Researcher: The target is acylphosphatase from Bacillales, with this sequence: MLVRYKAIVLGKVQGVGFRYFTQHEALKHHINGTVRNLDDGSVEIDAEGEREDIARFIQAVKKGPMFSKVQEIKINKQEDTKHYTSFTIAY

The starting nanobody, numbered sequentially along its chain, is: EVQLVESGGGLVQAGGSLRLFCAASGFTDDLYIMAWLRQAPGKRREWVATIYVDDSTDYADSVKDRFTISRDNAKNTVSLQMNSLKPEDTAIYFCARTNSVTPGFSEEDADYWGQGTQVTVSS

Here is the predicted structure of the unmutated complex.
Amino acid sequence: MLVRYKAIVLGKVQGVGFRYFTQHEALKHHINGTVRNLDDGSVEIDAEGEREDIARFIQAVKKGPMFSKVQEIKINKQEDTKHYTSFTIAY
Amino acid sequence: EVQLVESGGGLVQAGGSLRLFCAASGFTDDLYIMAWLRQAPGKRREWVATIYVDDSTDYADSVKDRFTISRDNAKNTVSLQMNSLKPEDTAIYFCARTNSVTPGFSEEDADYWGQGTQVTVSS
């Protein structure tokens, strides 16, 4: 069953290749959606996929790429699905 | 309205076992982190165990290999199996729920708390 979650990633997560890392993990876990930098230095992920895939994806994102430091990921279920067909980096 | 309710506490002799349950109601999120914490009289509340969104687990050193946290999504419950109990395990045990994934768990991470259940371990 398709579900959608937004995740806000806090920490040293901009300027360290985090969005490309996230896109790679999304492909591995069959997640569609978007990832983008926010003005406050955090990263927003909009993730759509199977519940179990999203769970594994979130735990993989926690690791982050080299030189990143993920301090917190806040996740929130969304009521609607957008039926994304790919996982893209948004600006 | 959301609610967490702990049960399964009681009096047990040292070396014995108890299983605690945390029943959740009113929650709509199907991905969440649950933790058990405990508070002995006159002490700060301390972290015991966490179960993450992917069912991976983590434990405080003081309970590692004796306690097991697990989740039953069909019953909307999380449990804490406590084996080889010691008098030092005497405390009020609380379950907590959060949507925040952190490298560790602290009281500030919890969004929701249960009312607690008393565990007393006699020598």
């Amino acid at each position: 069953m398709l579900v959608r979650y937004k995740a806000i990633v806090l920490g040293k997560v901009q300027g360290v290749g985090f969005r490309y890392f996230t896109q790679h993990e999304a492909l591995k876990h069959h997640i569609n959606g978007t990832v983008r930098n926010l003005d406050d230095g955090s990263v927003e992920i909009d993730a759509e996929g199977e519940r179990e895939d999203i769970a594994r994806f979130i735990q993989a994102v926690k690791k982050g790429p080299m030189f990143s430091k993920v301090q917190e990921i806040k996740i929130n279920k969304q009521e609607d699905t957008k039926h994304y067909t790919s996982f893209t980096i948004a600006y | 309205e959301v609610q967490l309710v702990e049960s399964g506490g009681g009096l047990v002799q040292a070396g014995g076992s108890l299983r605690l349950f945390c029943a959740a109601s009113g929650f709509t999120d199907d991905l969440y982190i649950m933790a058990w914490l405990r508070q002995a009289p006159g002490k700060r509340r301390e972290w015991v165990a966490t179960i993450y969104v992917d069912d991976s687990t983590d434990y405080a050193d003081s309970v590692k290999d004796r306690f097991t946290i697990s989740r039953d999504n069909a019953k909307n419950t999380v449990s804490l199996q406590m084996n080889s109990l010691k008098p030092e395990d005497t405390a009020i045990y609380f379950c907590a729920r959060t949507n925040s994934v952190t490298p560790g768990f602290s009281e500030e991470d919890a969004d929701y708390w249960g009312q607690g259940t008393q565990v007393t371990v006699s020598s």

Modeller: All the structures and changes in binding here are computed predictions, not measurements.

Researcher: The first mutant makes N99I and V101S in the binder's CDR3. N99 rests against target I75 and V101 against target K62, while their backbones hydrogen-bond to those of target I75 and I73, respectively. What happens?

Modeller: It is predicted to bind far worse than the starting design, and no reliable complex emerges. Branching at 99 or lost nonpolar surface at 101 might disturb the backbone pairing, but their effects cannot be separated.

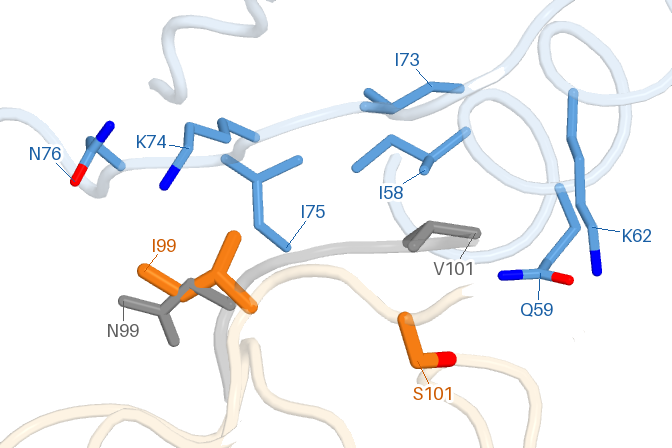
N99I and V101S are overlaid on the earlier pose near target K62, I73 and I75, with old side chains gray, new ones orange and target residues blue. Only one of the repeated predictions is pictured each time, with dashes for its possible hydrogen bonds; the discussion ignores those that don't recur across predictions.

Researcher: What about T102E alone? That CDR3 threonine lies against target E72.

Modeller: This is expected to hurt badly. The binding mode becomes uncertain, plausibly because the new glutamate puts a negative charge beside an acidic target residue.

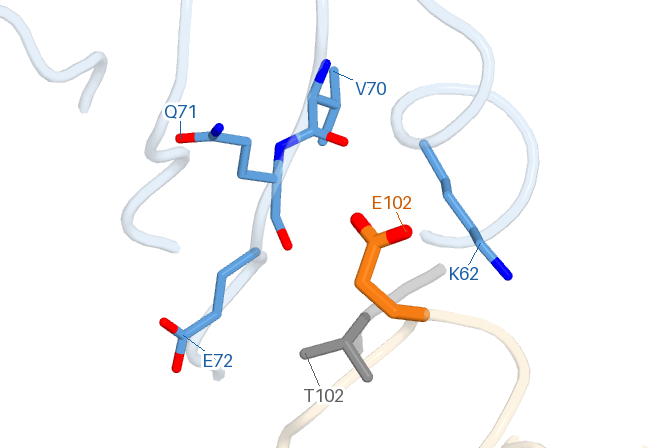
T102E is overlaid on the earlier pose near target K62, Q71 and E72.

Researcher: In CDR1, T28 grazes target K77. L31 nestles among target Y5, R51, I54 and A55, with a backbone hydrogen bond to Y5. How does T28W with L31F fare?

Modeller: The mutant is expected to be a much weaker binder, with no dependable placement on the target. Phenylalanine may fit the leucine's niche poorly, though the tryptophan could also contribute.

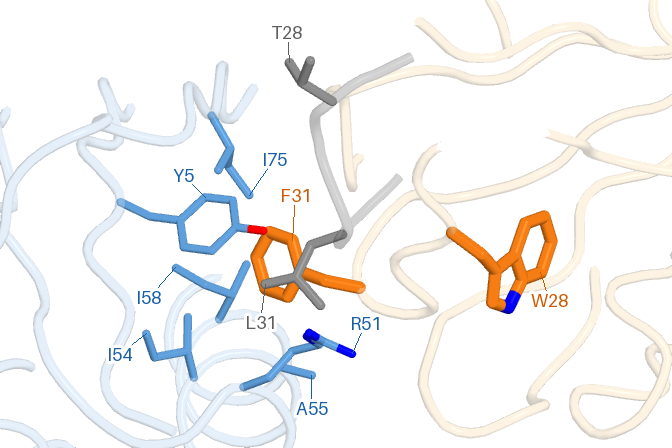
L31F and T28W are shown with target Y5, R51, I54 and A55.

Researcher: And D29R with V101L? D29 in CDR1 only brushes target Y5 and K77, while V101 meets target K62 and pairs with the backbone of I73.

Modeller: Together they are predicted to be very harmful. There is no trustworthy structure to explain why, but reversing a charge near target K77 and lengthening the side chain at 101 are both possible causes.

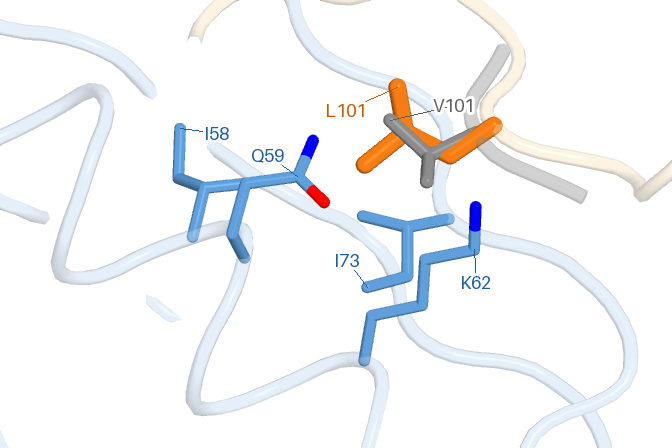
V101L is shown with target I58, Q59, K62 and I73.

Researcher: What does L31W do on its own, replacing the leucine that sits among target Y5, R51, I54 and A55?

Modeller: The nanobody is predicted to bind far worse and has no well-defined position on the target. This time the effect belongs to position 31 alone, suggesting that the niche suits a compact aliphatic side chain better than a broad, rigid ring system.

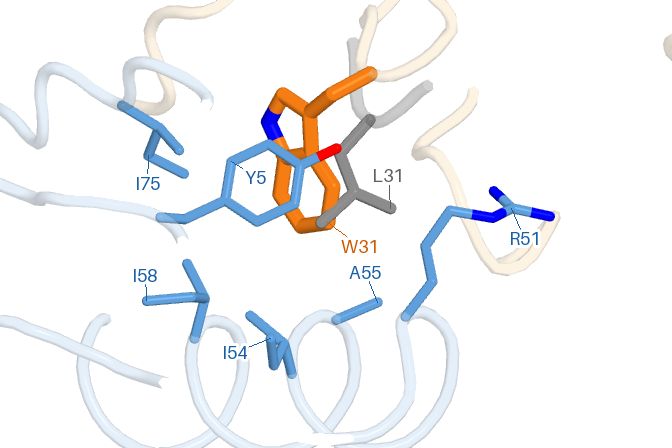
L31W is shown with target Y5, R51, I54 and A55.

Researcher: Take T102I with P103D in CDR3. T102 leans on target E72, and P103 lightly touches target K62, V70 and Q71.

Modeller: This mutant is predicted to bind about as well as the starting design, which remains the best design so far. D103 forms a salt bridge with target K62, while I102 only skims target K62, Q71 and E72. Binder D29 gains a hydrogen bond to the backbone of target K77, and V101 gains contact with target I58 and I75, but N99 loses its packing against I75. The gains and losses may cancel.

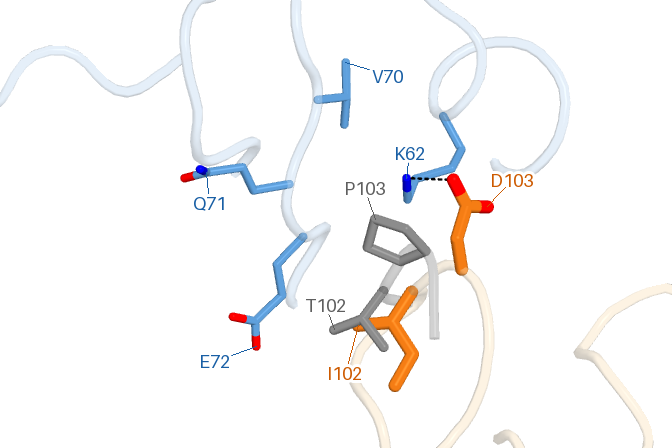
T102I and P103D are shown with target K62, V70, Q71 and E72.

Researcher: Also in CDR3, what about N99T with D109L? N99 has its packing and backbone bond with target I75, and D109 makes no lasting contact.

Modeller: The pair is expected to help, and this becomes the best design so far. T99 keeps both interactions with target I75, and L109 now lies against target E72, although binder D30 loses a backbone hydrogen bond to target Y5. Leucine may relieve repulsion near that glutamate, and threonine generally suits strand-like backbones. Either substitution could be responsible.

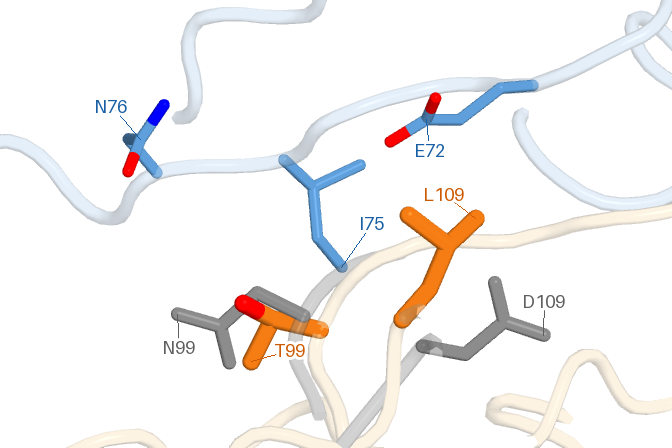
N99T and D109L are shown with target E72, I75 and N76.

Researcher: With those carried forward, what do T28I and T102Y do? T28 has no persistent contact in this design, and T102 still meets target E72.

Modeller: They are predicted to be very harmful, leaving the complex poorly defined. Tyrosine may be too bulky for the threonine's place, but a cost from T28I cannot be excluded.

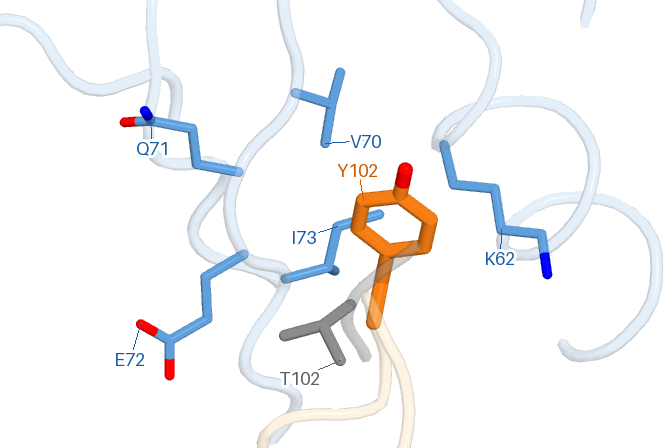
T102Y is shown with target K62, Q71, E72 and I73.

Researcher: Suppose T102Y comes with L31W instead, changing both the threonine beside target E72 and the leucine beside target Y5, R51, I54 and A55.

Modeller: That is expected to be a far weaker binder than the best design so far, again without a credible bound arrangement. L31W is already unfavorable alone in the starting design, so this says little about the tyrosine.

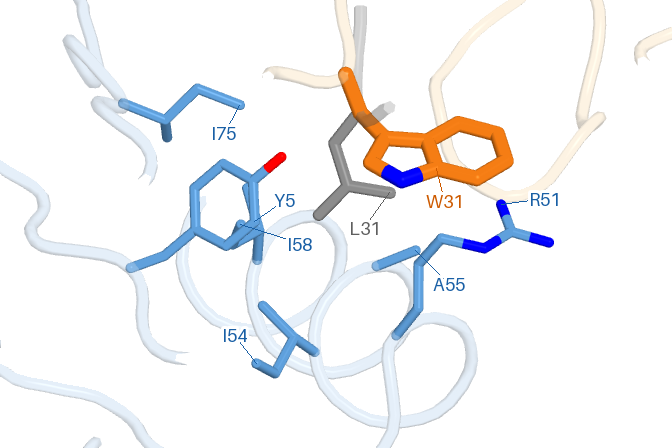
L31W is overlaid on the earlier pose near target Y5, R51, I54 and A55.

Researcher: In CDR2, Y52 makes glancing contact with target Q59 and K62. How does Y52W do?

Modeller: It is predicted to bind much better, and the tryptophan joins the best design so far. W52 itself still only grazes those residues, but the backbones of binder T102 and P103 gain hydrogen bonds to target K62. The larger ring may help position that lysine or CDR3, an indirect effect that its own contacts do not establish.

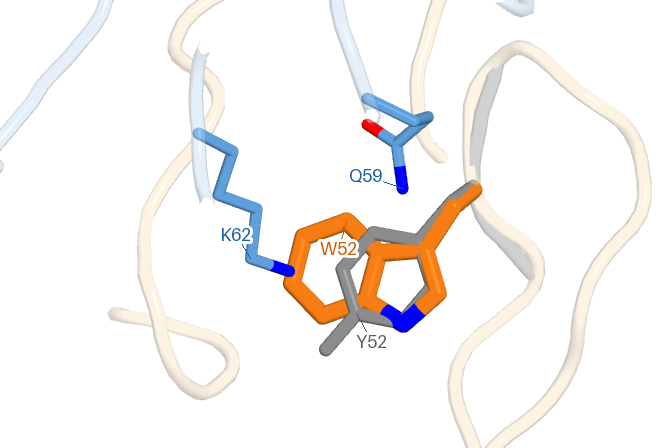
Y52W is shown with target Q59 and K62.

Researcher: On that background, consider D30Q with V101Y. D30 in CDR1 hydrogen-bonds to target Y5 through backbone and side chain, lies against target R51 and K77, and forms a salt bridge with K77. V101 contacts target I58 and K62 and pairs with I73.

Modeller: These substitutions are expected to hurt greatly. Q30 retains just a faint contact with target R51. Y101 keeps the backbone bond and rests on target K62 and I73, but leaves I58. Binder L31 also loses its bond to target Y5 and its contact with I54, and binder V53 comes away from target Q59. Losing the aspartate's network probably matters, though the tyrosine's bulk may too.

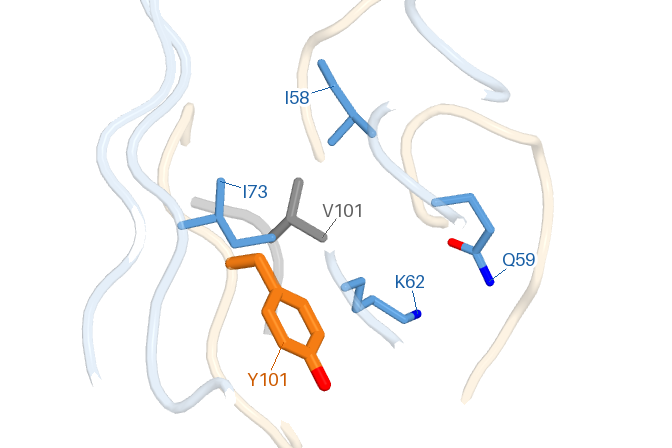
V101Y is shown with target I58, Q59, K62 and I73.

Researcher: What about D54T with S100Y? D54 in CDR2 sits against target A55, R56 and Q59, and S100 in CDR3 touches and hydrogen-bonds to target E72.

Modeller: The mutant is predicted to bind worse. T54 stays against target A55 and R56 and hydrogen-bonds to Q59, while Y100 lies across target E72 and K74 without the serine's bond. Binder D29 and W52 gain hydrogen bonds with target R51 and A55, respectively, but D30 loses its side-chain bond to target Y5 and its packing against R51 and K77. The losses at 30 and 100 may outweigh the additions.

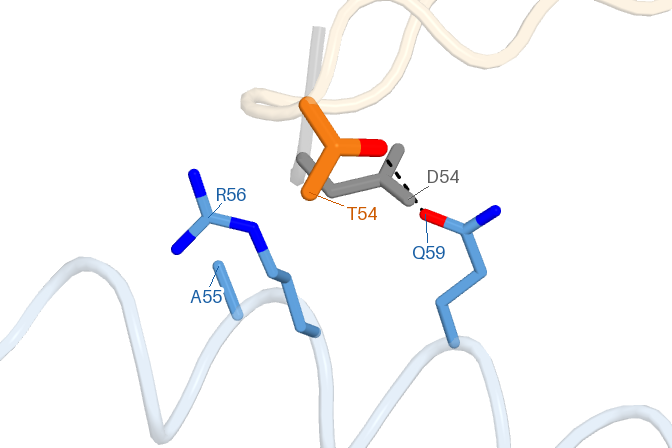
D54T is shown with target A55, R56 and Q59.

Researcher: And S100Y alongside T99V? S100 has that bond to target E72, and T99 pairs with the backbone of target I75.

Modeller: This combination is expected to be a much weaker binder. V99 keeps the pairing and adds packing against target I75. Y100 contacts target E72 and K74 and hydrogen-bonds to the lysine, while binder V101 loses touch with target I58. Both S100Y mutants give up the bond to E72, which suggests that it matters, although neither isolates the substitution.

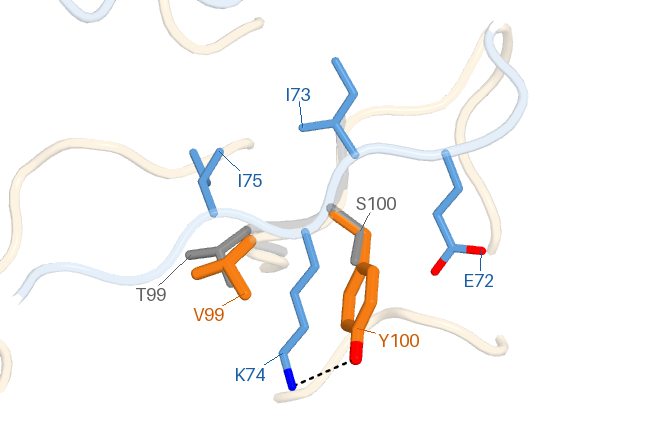
S100Y and T99V are shown with target E72, I73, K74 and I75.

Researcher: Back in CDR1, how does T28Q with L31F fare? T28 just reaches target K77, and L31 has its backbone bond to target Y5 and its niche among Y5, R51, I54 and A55.

Modeller: The pair is predicted to be very harmful. Q28 makes no stable contact. F31 reaches target I58 and I75 but gives up R51 and the bond to Y5. Binder D30 switches its salt bridge from target K77 to R51 and loses its side-chain bond to Y5, while binder D29 settles against K77. The ring may be gaining nonpolar contact at the price of displacing the loop.

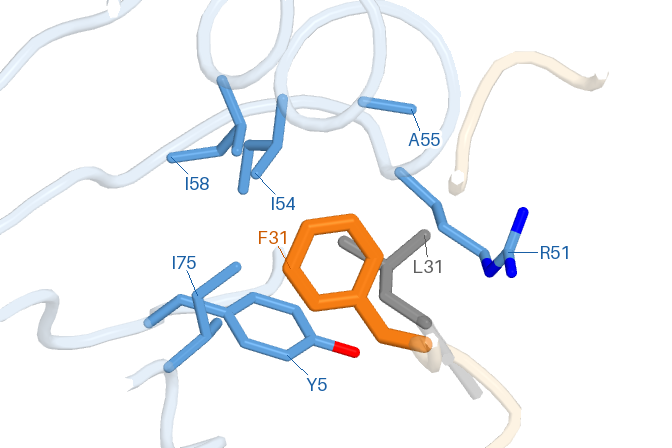
L31F is shown with target Y5, I54, A55, I58 and I75.

Researcher: V53 in CDR2 rests against target A55 and Q59. What does V53Q do?

Modeller: It is expected to hurt severely, and no convincing complex results. A longer, polar side chain probably fits poorly where the compact valine meets the target's helix.

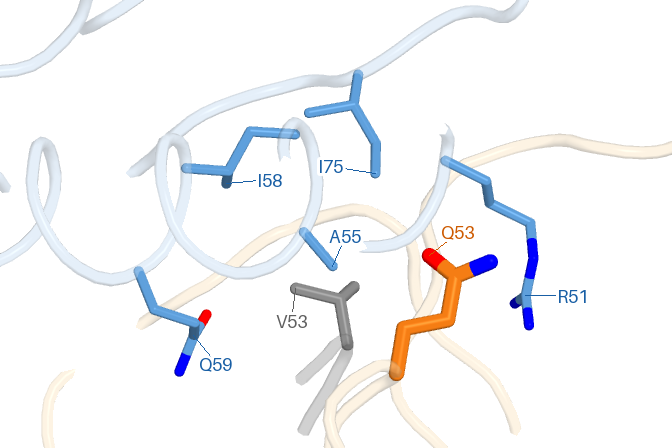
V53Q is overlaid on the earlier pose near target A55, I58 and Q59.

Researcher: What if L31F comes with V101I? L31 occupies its niche by target Y5, and V101 meets target I58 and K62 while pairing with I73.

Modeller: This mutant is predicted to bind far worse. F31 keeps the leucine's neighbors and adds target I75, but again lacks the backbone bond to Y5. I101 holds on to target K62 and I73 while trading I58 for I75. Binder T99 loses its backbone bond to target I75, and binder D30 its packing against K77. Both enlarged side chains now reach I75, so crowding there may disrupt the pairing.

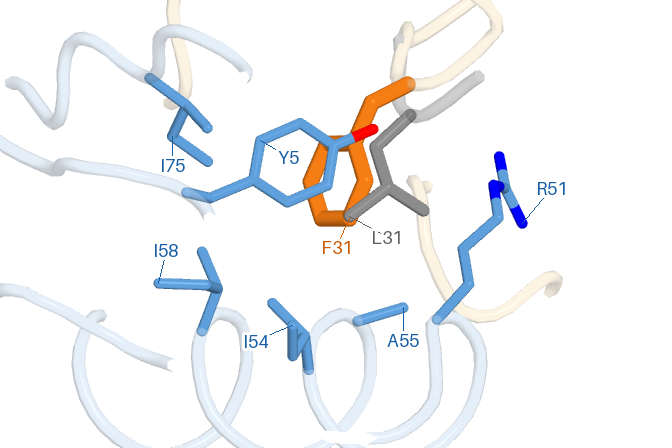
L31F is shown with target Y5, R51, I54, A55 and I75.

Researcher: Consider D29V with P103Q. D29 skims target Y5 and K77, while P103 lies against target Q71 and hydrogen-bonds through its backbone to target K62.

Modeller: The result is expected to be a far weaker binder, and its contacts are too uncertain to describe. Replacing proline could loosen the shape of CDR3, although aspartate is tolerated there alongside T102I, so proline is not clearly essential. Removing the negative charge at 29 is another possible cause.

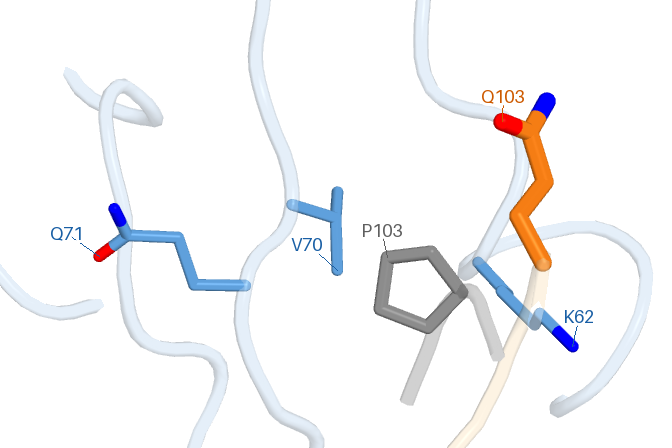
P103Q is overlaid on the earlier pose near target K62, V70 and Q71.

Researcher: What about S100G alone, at the serine that touches and hydrogen-bonds to target E72?

Modeller: That substitution is predicted to be highly harmful, with no settled binding mode. Glycine removes the hydroxyl and adds flexibility between binder T99 and V101, which both pair with the target's strand. Either effect could explain the result.

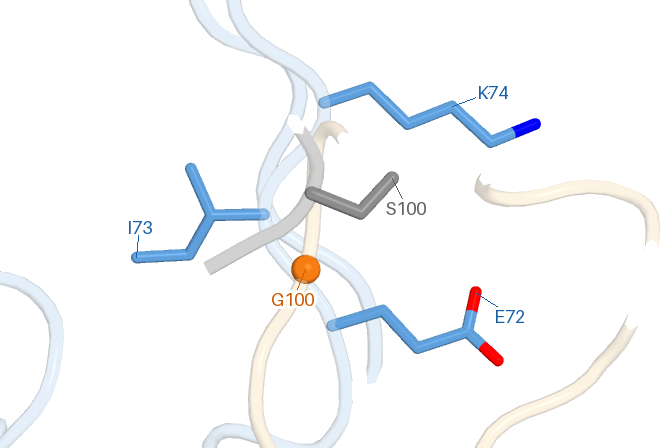
S100G is shown with target E72, I73 and K74.

Researcher: How about I33V in CDR1 with S106R in CDR3? Neither original residue touches the target consistently.

Modeller: This mutant is expected to be a stronger binder than the best design so far, and both substitutions are kept. V33 still makes no regular contact, R106 only brushes target Q71 and E72, and binder P103 loses its backbone bond to target K62. A positive charge near E72 may be favorable, but the contacts do not clearly explain the gain or assign it to either substitution.

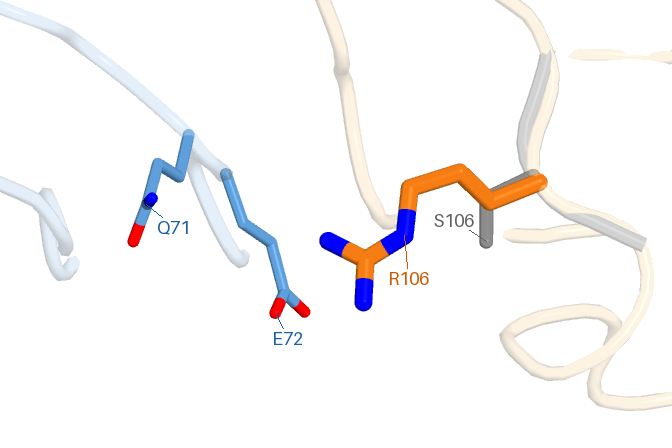
S106R is shown with target Q71 and E72.

Researcher: Which design is best overall?

Modeller: The one carrying I33V, Y52W, N99T, S106R and D109L. It is predicted to bind far better than the start, with a confidently modelled interface. Its sequence is: EVQLVESGGGLVQAGGSLRLFCAASGFTDDLYVMAWLRQAPGKRREWVATIWVDDSTDYADSVKDRFTISRDNAKNTVSLQMNSLKPEDTAIYFCARTTSVTPGFREELADYWGQGTQVTVSS

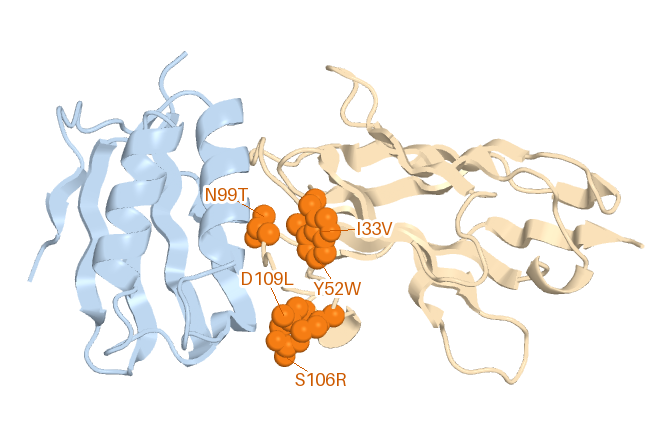
The whole final complex shows the target in pale blue and the binder in pale orange, with side chains that differ from the start as orange spheres.

Researcher: What does this target want from a binder?

Modeller: The predictions favor a CDR3 that pairs with the target's strand, joining the backbones of binder T99 and V101 to target I75 and I73. Between them they prefer serine at 100, hydrogen-bonded to target E72. Valine at 101 fits against target I58 and K62, and threonine at 102 lies against E72 while its backbone bonds to K62. Leucine at 109 and arginine at 106 appear to suit the surroundings of target E72, though each arrives with another substitution.

In CDR1, they favor aspartate at 30, bonding to target Y5 and K77, and leucine at 31, fitted between Y5 and the helix. In CDR2, they favor a compact valine at 53 against that helix and tryptophan at 52, which rests on target Q59 in the final design.

They argue against aromatic rings at binder position 31, glutamine at 53, glycine at 100 and glutamate at 102. With less certainty, because those substitutions come in pairs, they also disfavor tyrosine at 100 or 102, replacing V101, and removing the acids at 29 and 30. Extra contact from a larger side chain is not expected to help when it costs the existing hydrogen bonds to target Y5, E72 or I75.